# Side-chain changes in a minibinder against a DUF2283 domain-containing protein

An exposed β-strand rich in aspartate poses a mixed chemical problem: a partner has to satisfy its backbone hydrogen bonds while accommodating both the negative charges and the nonpolar side chains between them. Such a strand runs through the site studied here, on a DUF2283 domain-containing protein from Actinomycetes.

Target sequence, possibly one domain of the protein: MRYEIFADRRIQVIDIDDVGGEHVLEFVDPNVDPDGAVLAVYSVSNDWSRARVSISPKVEDVSVEFMSWALQIAQRTFSAPGTDGA

Starting minibinder, 92 residues: GEVIRKAYIDFEDEDGNELIFLVTLTRDGDEITVEAEVANEDSLPDGITAEVEAELDGDIITFTLTITDANGETVEVEFKLSPRFFRLKNLQ

Modelled complex:
Amino acid sequence: MRYEIFADRRIQVIDIDDVGGEHVLEFVDPNVDPDGAVLAVYSVSNDWSRARVSISPKVEDVSVEFMSWALQIAQRTFSAPGTDGA
Amino acid sequence: GEVIRKAYIDFEDEDGNELIFLVTLTRDGDEITVEAEVANEDSLPDGITAEVEAELDGDIITFTLTITDANGETVEVEFKLSPRFFRLKNLQ
Repeated sequence: MRYEIFADRRIQVIDIDDVGGEHVLEFVDPNVDPDGAVLAVYSVSNDWSRARVSISPKVEDVSVEFMSWALQIAQRTFSAPGTDGA
Repeated sequence: GEVIRKAYIDFEDEDGNELIFLVTLTRDGDEITVEAEVANEDSLPDGITAEVEAELDGDIITFTLTITDANGETVEVEFKLSPRFFRLKNLQ
């Protein structure tokens, strides 16, 4: 678990590497739901061009501003040095 | 039982220490169990140890991390992961 700042809030980011090659980032906003992520971004082999996003069924929506911010973190994470995917 | 999912979870504490867990989900008949173990013990600072336990309760995996410093003092950290976002659709 690590924290990233969205505006003035700390968002918990959980980085998951499935051994089958799927890489998942889960974003937890404790003010919305402390028991699970509100948003997940995932890709196979860090291929950003085929990455997907999922919104938790426990929330109705997320703001465009939050979504854009989270996708930038995910893109940076999947493109980090030491990865040759995508 | 049959291993149905295996994944590494990257976790960073407030001091910037990186801890990596290997999580394994196993199907045994109609029952799904979860196990977790620390995967990067060799990268921890000298005298620091960590243990992780995982429990699946409904749709949520709760991880309990215990970090023990060189003086033998422990800190316990708990965090939760939704199986839906963990991509466990094939668990049924």

The binder's first strand pairs with the backbone of target Met1, Asp15, Asp17 and Val19. Its sixth strand and the following loop reach target Ile16, Glu22, Glu26, Asp35 and Tyr42. All structures and binding differences come from a computational model's assessment of each variant's interface, not from measurement.

Round 1. Glu12Met + Phe85Gln leaves predicted affinity about the same, and the starting design remains the running best. In the first strand, binder Met12 keeps the backbone hydrogen bond to target Met1 but loses contact with target Arg2. In the loop, binder Gln85 gives up the packing against target Glu26. Neither lost contact appears essential in this design.

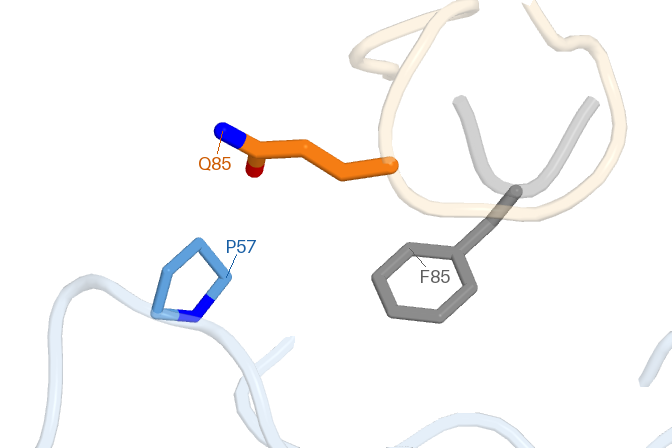
Phe85Gln near target Pro57, with the old binder laid onto the new pose, the old side chain in gray, the new in orange and the target in blue. Each close-up shows one of several predicted models, with close polar atoms joined by dashes; the discussion ignores those that don't recur across predictions.

Round 2. Arg5Lys + Asp10Lys comes out ahead in the prediction and becomes the running best. Binder Lys5 keeps the salt bridge to target Asp18 but not the one to target Glu22. Binder Lys10 retains the backbone bonds to target Met1 and Asp15 while removing a negative charge beside that aspartate. Relief of repulsion is a plausible cause, although the two first-strand changes are not tested separately.

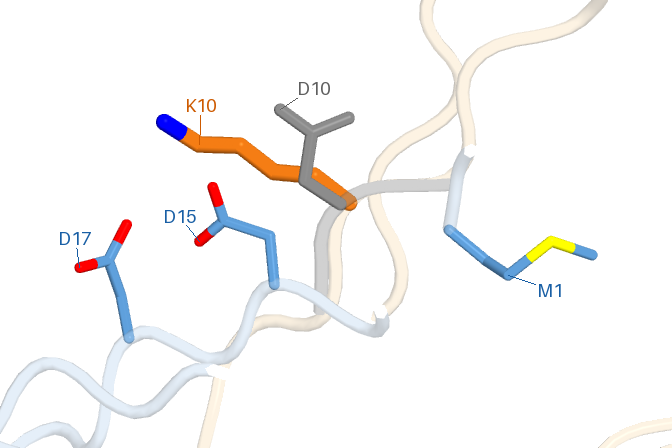
Asp10Lys with target Met1, Asp15 and Asp17.

Round 3. Ala7Ile + Tyr8His + Phe85Lys is expected to hurt binding and is dropped. Beforehand, binder Ala7 only grazes the target strand, Tyr8 pairs with target Asp17, and Phe85 rests against target Ile16 and Ala40. Lysine may suit that nonpolar patch poorly, but the variant cannot be placed reliably, so its contacts are unknown.

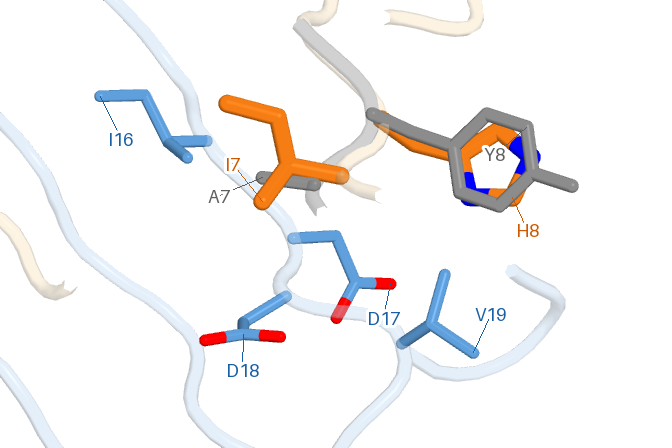
Tyr8His and Ala7Ile with target Ile16, Asp17, Asp18 and Val19.

Round 4. With Tyr8Val + Phe11Met + Glu78Val, predicted affinity is lower. The binder loses the rings that cover target Val19 and Met1, along with a sixth-strand glutamate that skims target Gln12. No dependable bound arrangement emerges, which leaves the cause unresolved.

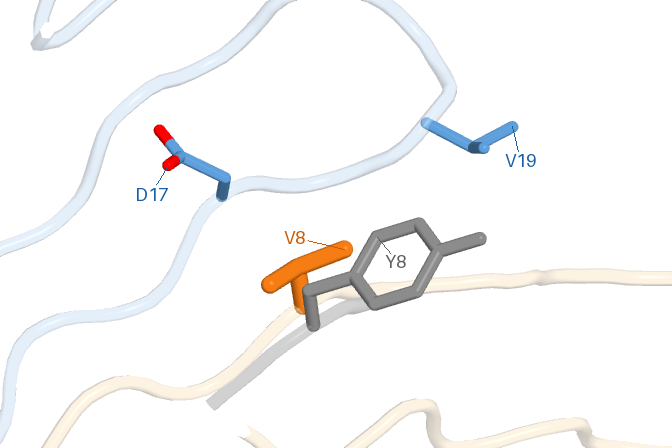
Tyr8Val with target Asp17 and Val19.

Round 5. Lys6Met + Ile9Asp + Lys80Arg is computed to be strongly unfavorable. In the running best, binder Lys6 pairs with target Val19, Ile9 touches target Ile16, and Lys80 forms a salt bridge with target Asp35. The variant's placement is uncertain. Ile9Asp is a reasonable suspect, since it would put a carboxylate against a nonpolar residue on an already acidic strand.

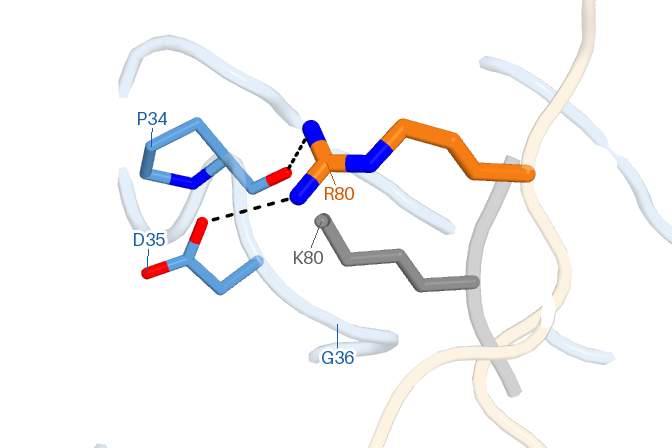
Lys80Arg with target Pro34, Asp35 and Gly36.

Round 6. Lys5His + Glu12Gln comes out roughly level in the prediction and is not kept. Binder His5 still lies against target Asp18 without the salt bridge, and Gln12 preserves the backbone bond to target Met1. Charge at these two binder positions seems dispensable.

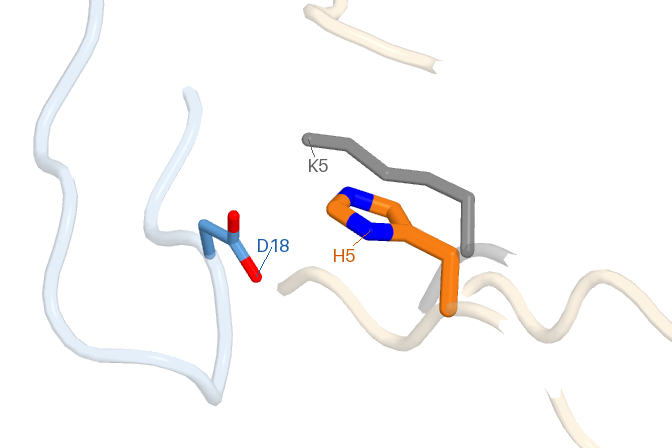
Lys5His with target Asp18.

Round 7. Lys5Thr + Glu14Met + Arg84Lys lowers predicted affinity. Binder Thr5 replaces the salt bridge to target Asp18 with a hydrogen bond. In the binder's loops, Met14 loses a salt bridge to target Arg10, while Lys84 abandons arginine's contacts with target Tyr42 and Ser54, including a hydrogen bond to the tyrosine, and merely brushes target Pro57. Given round 6, the loop losses are the likelier cause.

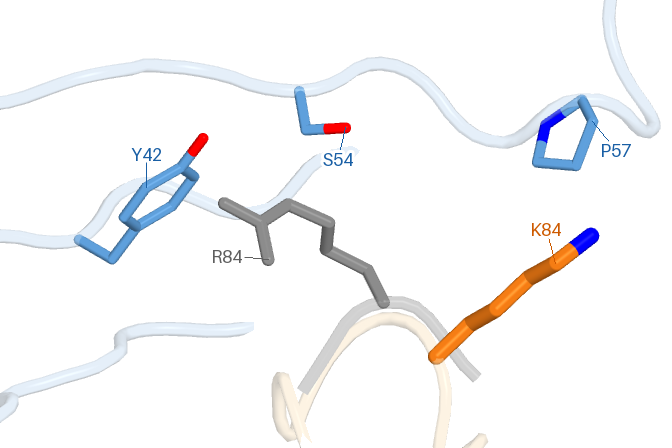
Arg84Lys with target Tyr42, Ser54 and Pro57.

Round 8. Glu12Val + Ile60His + Phe79Ser falls behind in the prediction. Binder Val12 keeps its backbone bond, and position 60, in the fifth strand, remains peripheral. In the sixth strand, the phenylalanine lying against target Ile14 gives way to a serine that hardly reaches it, suggesting a cost from lost nonpolar contact.

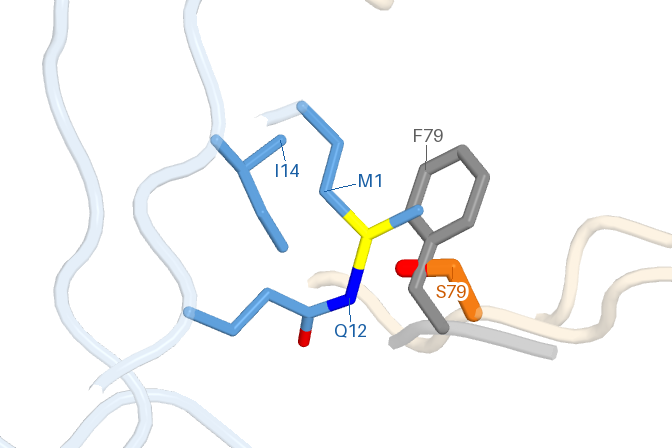
Phe79Ser with target Met1, Gln12 and Ile14.

Round 9. Lys6Glu + Phe79Lys is expected to hurt binding. Binder Glu6 holds the same backbone bond and packing with target Val19 as lysine does. Binder Lys79 loses target Ile14 and makes only glancing contact with target Tyr3 and Gln12, so suspicion again falls on the missing ring.

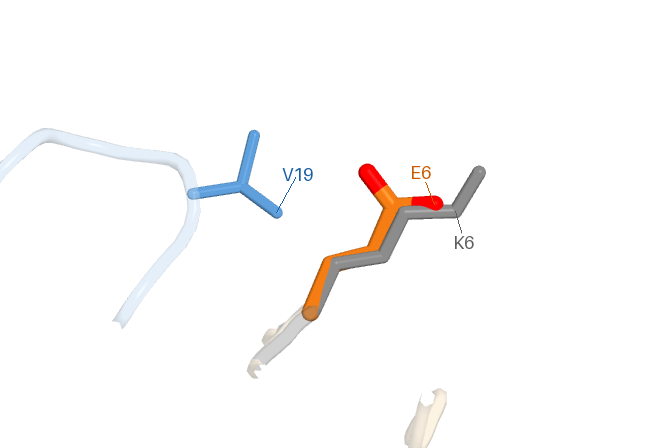
Lys6Glu with target Val19.

Round 10. For Lys6Glu + Ala7Glu + Phe85Leu, the computed effect is unfavorable. The changes add two carboxylates near target Asp17 and Asp18 and shrink the side chain resting on target Ile16 and Ala40. Charge repulsion is possible, but there is no trustworthy model of this complex to check it against.

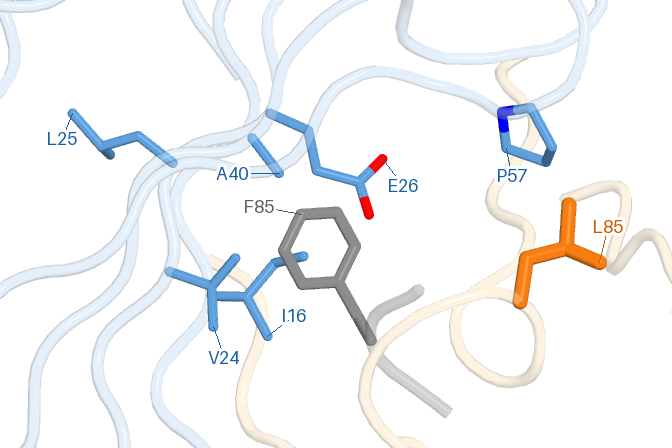
Phe85Leu, with the variant laid onto the earlier design's pose, among target Ile16, Val24, Leu25, Glu26, Ala40 and Pro57.

Round 11. Lys6Val + Ala7Ser + Glu12Arg gives lower predicted affinity, so the round 2 design remains the running best. All three lie in the binder's first strand, where positions 6 and 12 pair with target Val19 and Met1. The variant has no well-defined placement, and the earlier contacts do not explain the loss.

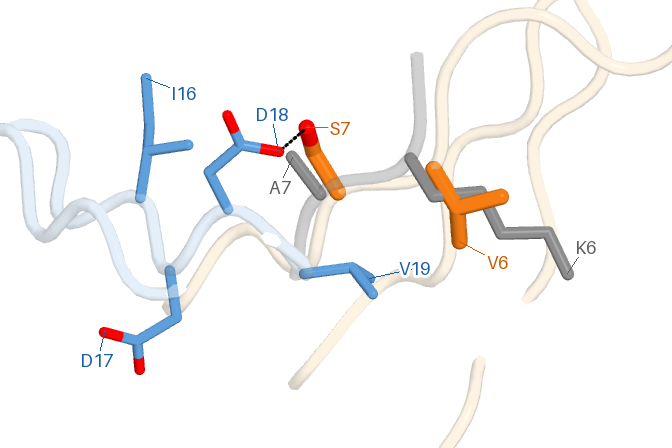
Ala7Ser and Lys6Val with target Ile16, Asp17, Asp18 and Val19.

Round 12. Ala7Leu + Arg84Tyr + Phe86Lys is computed to be favorable and is carried forward. Binder Leu7 packs against target Ile16 and Asp18, which alanine scarcely reaches. Binder Tyr84 trades target Tyr42 and Ser54 for Pro57 and Lys58, while binder Lys86, at a previously unengaged position, takes up contact with that tyrosine. The unchanged binder Phe85 also gains target Ala37 and Leu39. Broader packing probably accounts for the gain, though no single change can be credited.

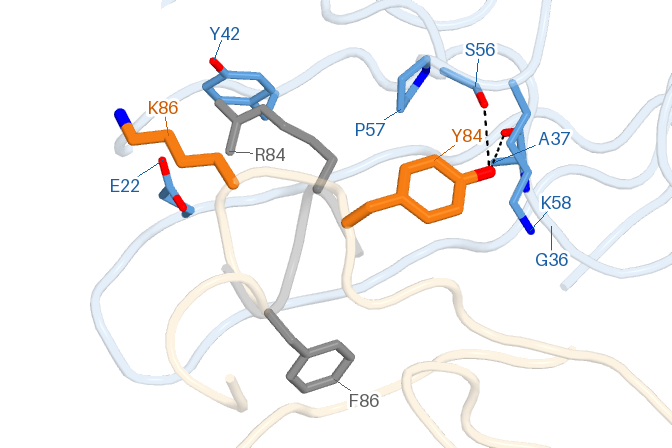
Arg84Tyr and Phe86Lys with target residues including Ala37, Tyr42, Pro57 and Lys58.

Round 13. With Tyr8Ile + Glu37Val + Arg87Ala, predicted affinity is higher, giving a new running best. Binder Ile8 keeps the backbone bond to target Asp17 and the packing against target Val19, and its branched side chain is well suited to a strand. Binder position 37, in the third strand, stays off the interface. Binder Ala87 gives up contact with target Val24 and a salt bridge to target Glu26, while binder Phe79 gains target Met1. These mixed shifts do not clearly explain the result.

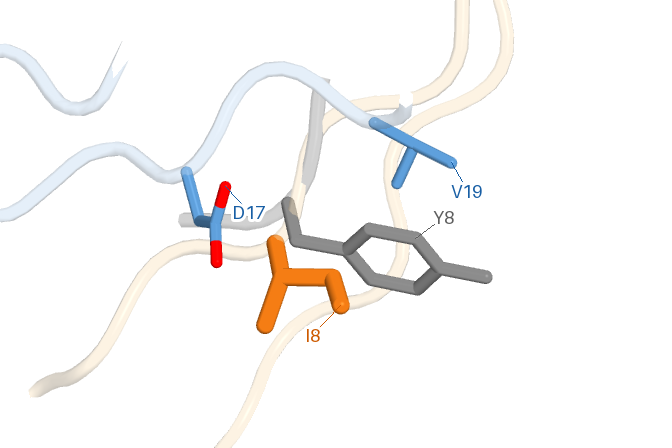
Tyr8Ile with target Asp17 and Val19.

Round 14. Ile9Leu + Glu14His + Phe79Leu comes out far behind in the prediction. Binder Leu9 still touches target Ile16, but His14 loses the salt bridge to target Arg10, and Leu79 keeps target Met1 while losing target Ile14. These losses echo rounds 7 to 9, and the altered shape at binder position 9 may also contribute.

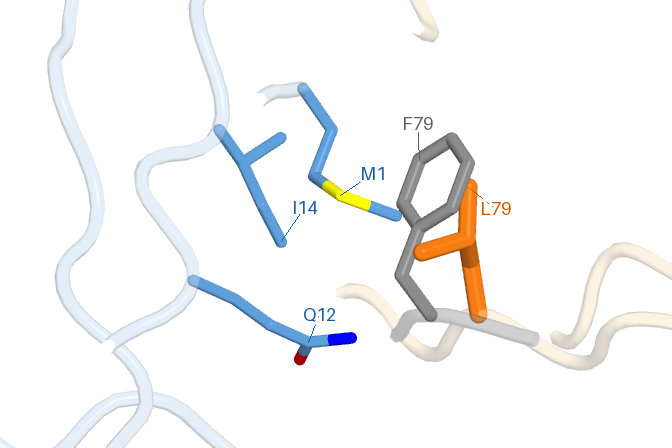
Phe79Leu with target Met1, Gln12 and Ile14.

Round 15. Lys6Val + Ile9Ala + Leu88Phe is expected to hurt binding severely. Binder Val6 preserves the contacts with target Val19, and loop position 88 has no lasting contact before or after. Binder Ala9 only just reaches target Ile16. Elsewhere, binder Glu14 parts from target Arg10 and binder Leu81 from target Ile14, so the isoleucine may help support the surrounding interface.

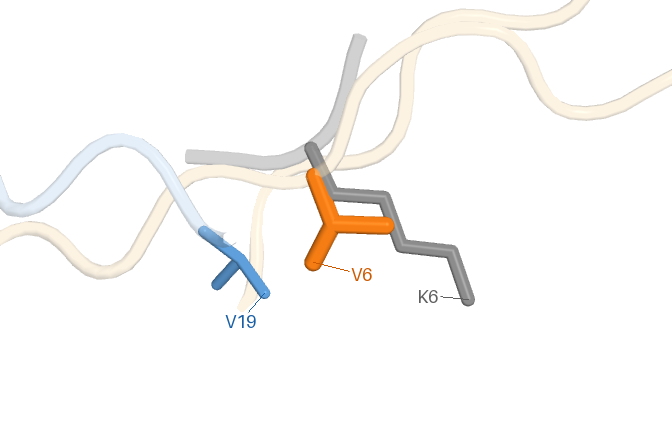
Lys6Val with target Val19.

Round 16. Phe11Val + Glu51Thr + Pro83Leu is expected to help and joins the running best. Binder Val11 still contacts target Met1, while fourth-strand position 51 and loop position 83 remain unengaged. Binder Tyr84 gains a hydrogen bond to the backbone of target Ala37 and contact with target Ser56, and binder Ala87 reaches target Tyr42. Binder Ile9 and Leu81 lose target Ile16 and Ile14, respectively. Removing proline may let the loop settle more closely, but that change is not isolated.

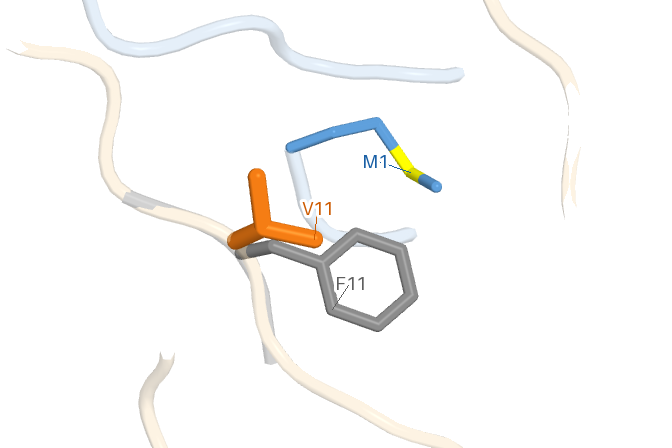
Phe11Val with target Met1.

Round 17. Val3Ile + Lys6Glu + Glu78Lys makes no clear difference to predicted affinity and is not adopted. Binder position 3, early in the first strand, stays out of contact, Glu6 maintains the pairing with target Val19, and position 78 still only skims target Gln12. The apparent tolerance of Lys6Glu supports Phe79Lys as the costly change in round 9, although the backgrounds differ.

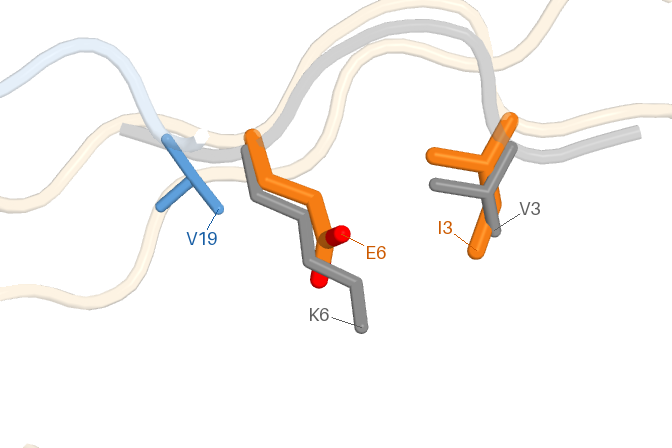
Lys6Glu and Val3Ile with target Val19.

Round 18. Phe79Asn + Leu81Phe + Phe85Trp yields much lower predicted affinity. Binder Asn79 loses the packing against target Met1 and Ile14, and Phe81 takes up those residues in place of target Ile16. Binder Trp85 exchanges target Glu26 and Leu39 for target Ile55 and Pro57. Nearby, binder Ser82 loses its hydrogen bond to target Ala37, and binder Tyr84 moves from target Pro57 and Lys58 to target Glu26. The new contacts apparently fail to make up for those displaced.

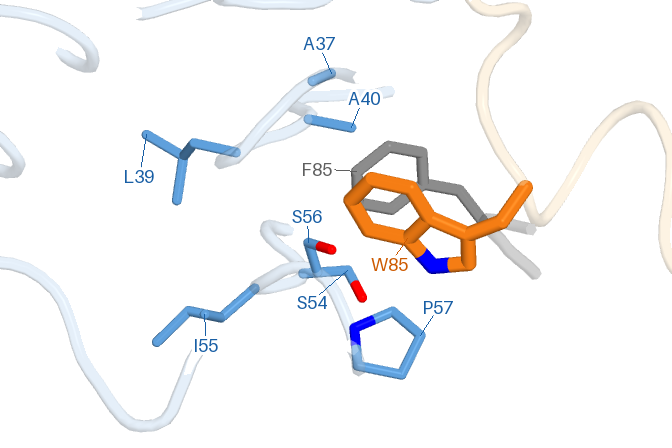
Phe85Trp with target Ala37, Leu39, Ala40 and Ser54 through Pro57.

The best design overall is that of round 16, which also carries the changes from rounds 2, 12 and 13. Its predicted affinity is far higher than that of the starting design, and its interface is modelled with confidence.

Final sequence: GEVIKKLIIKVEDEDGNELIFLVTLTRDGDEITVEAVVANEDSLPDGITATVEAELDGDIITFTLTITDANGETVEVEFKLSLYFKALKNLQ

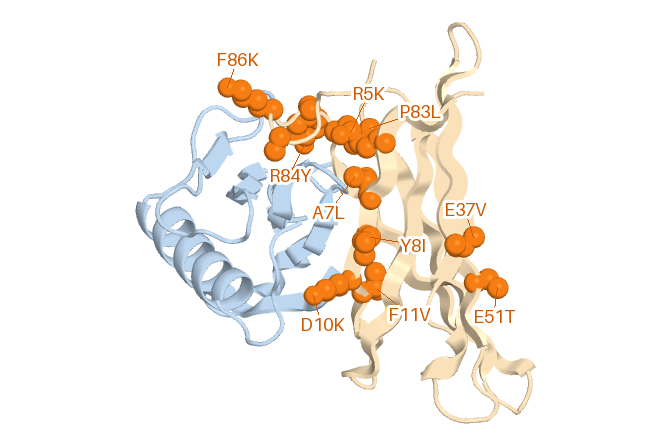
The whole final complex, with the target in pale blue, the binder in pale orange and side chains that differ from the start as orange spheres.

Against this target, the predictions favor a binder strand whose positions 6, 8, 10 and 12 pair with the backbone of target Val19, Asp17, Asp15 and Met1. Binder positions 5, 6 and 12 accept some variation in charge. The best-ranked combination has lysine instead of aspartate at binder position 10, beside target Asp15, and aliphatic side chains at 7, 8 and 11 to cover target Ile16, Val19 and Met1.

The predictions also favor nonpolar packing from the sixth strand and its loop. Binder Phe79 covers target Met1 and Ile14, and binder Leu81 meets target Ile16. The rings of binder Tyr84 and Phe85 spread over the surface around target Ala37 and Ser56, supported by hydrogen bonds from binder Ser82.

The changes to avoid are replacements of binder Phe79, of binder Glu14, whose substitutes lose the salt bridge to target Arg10, and of binder Ile9, even though the last two lack steady target contacts in the final model. Every variant altering one of these comes out behind in the prediction, and far behind for Ile9. Because each is changed only alongside other residues, these preferences remain inferences.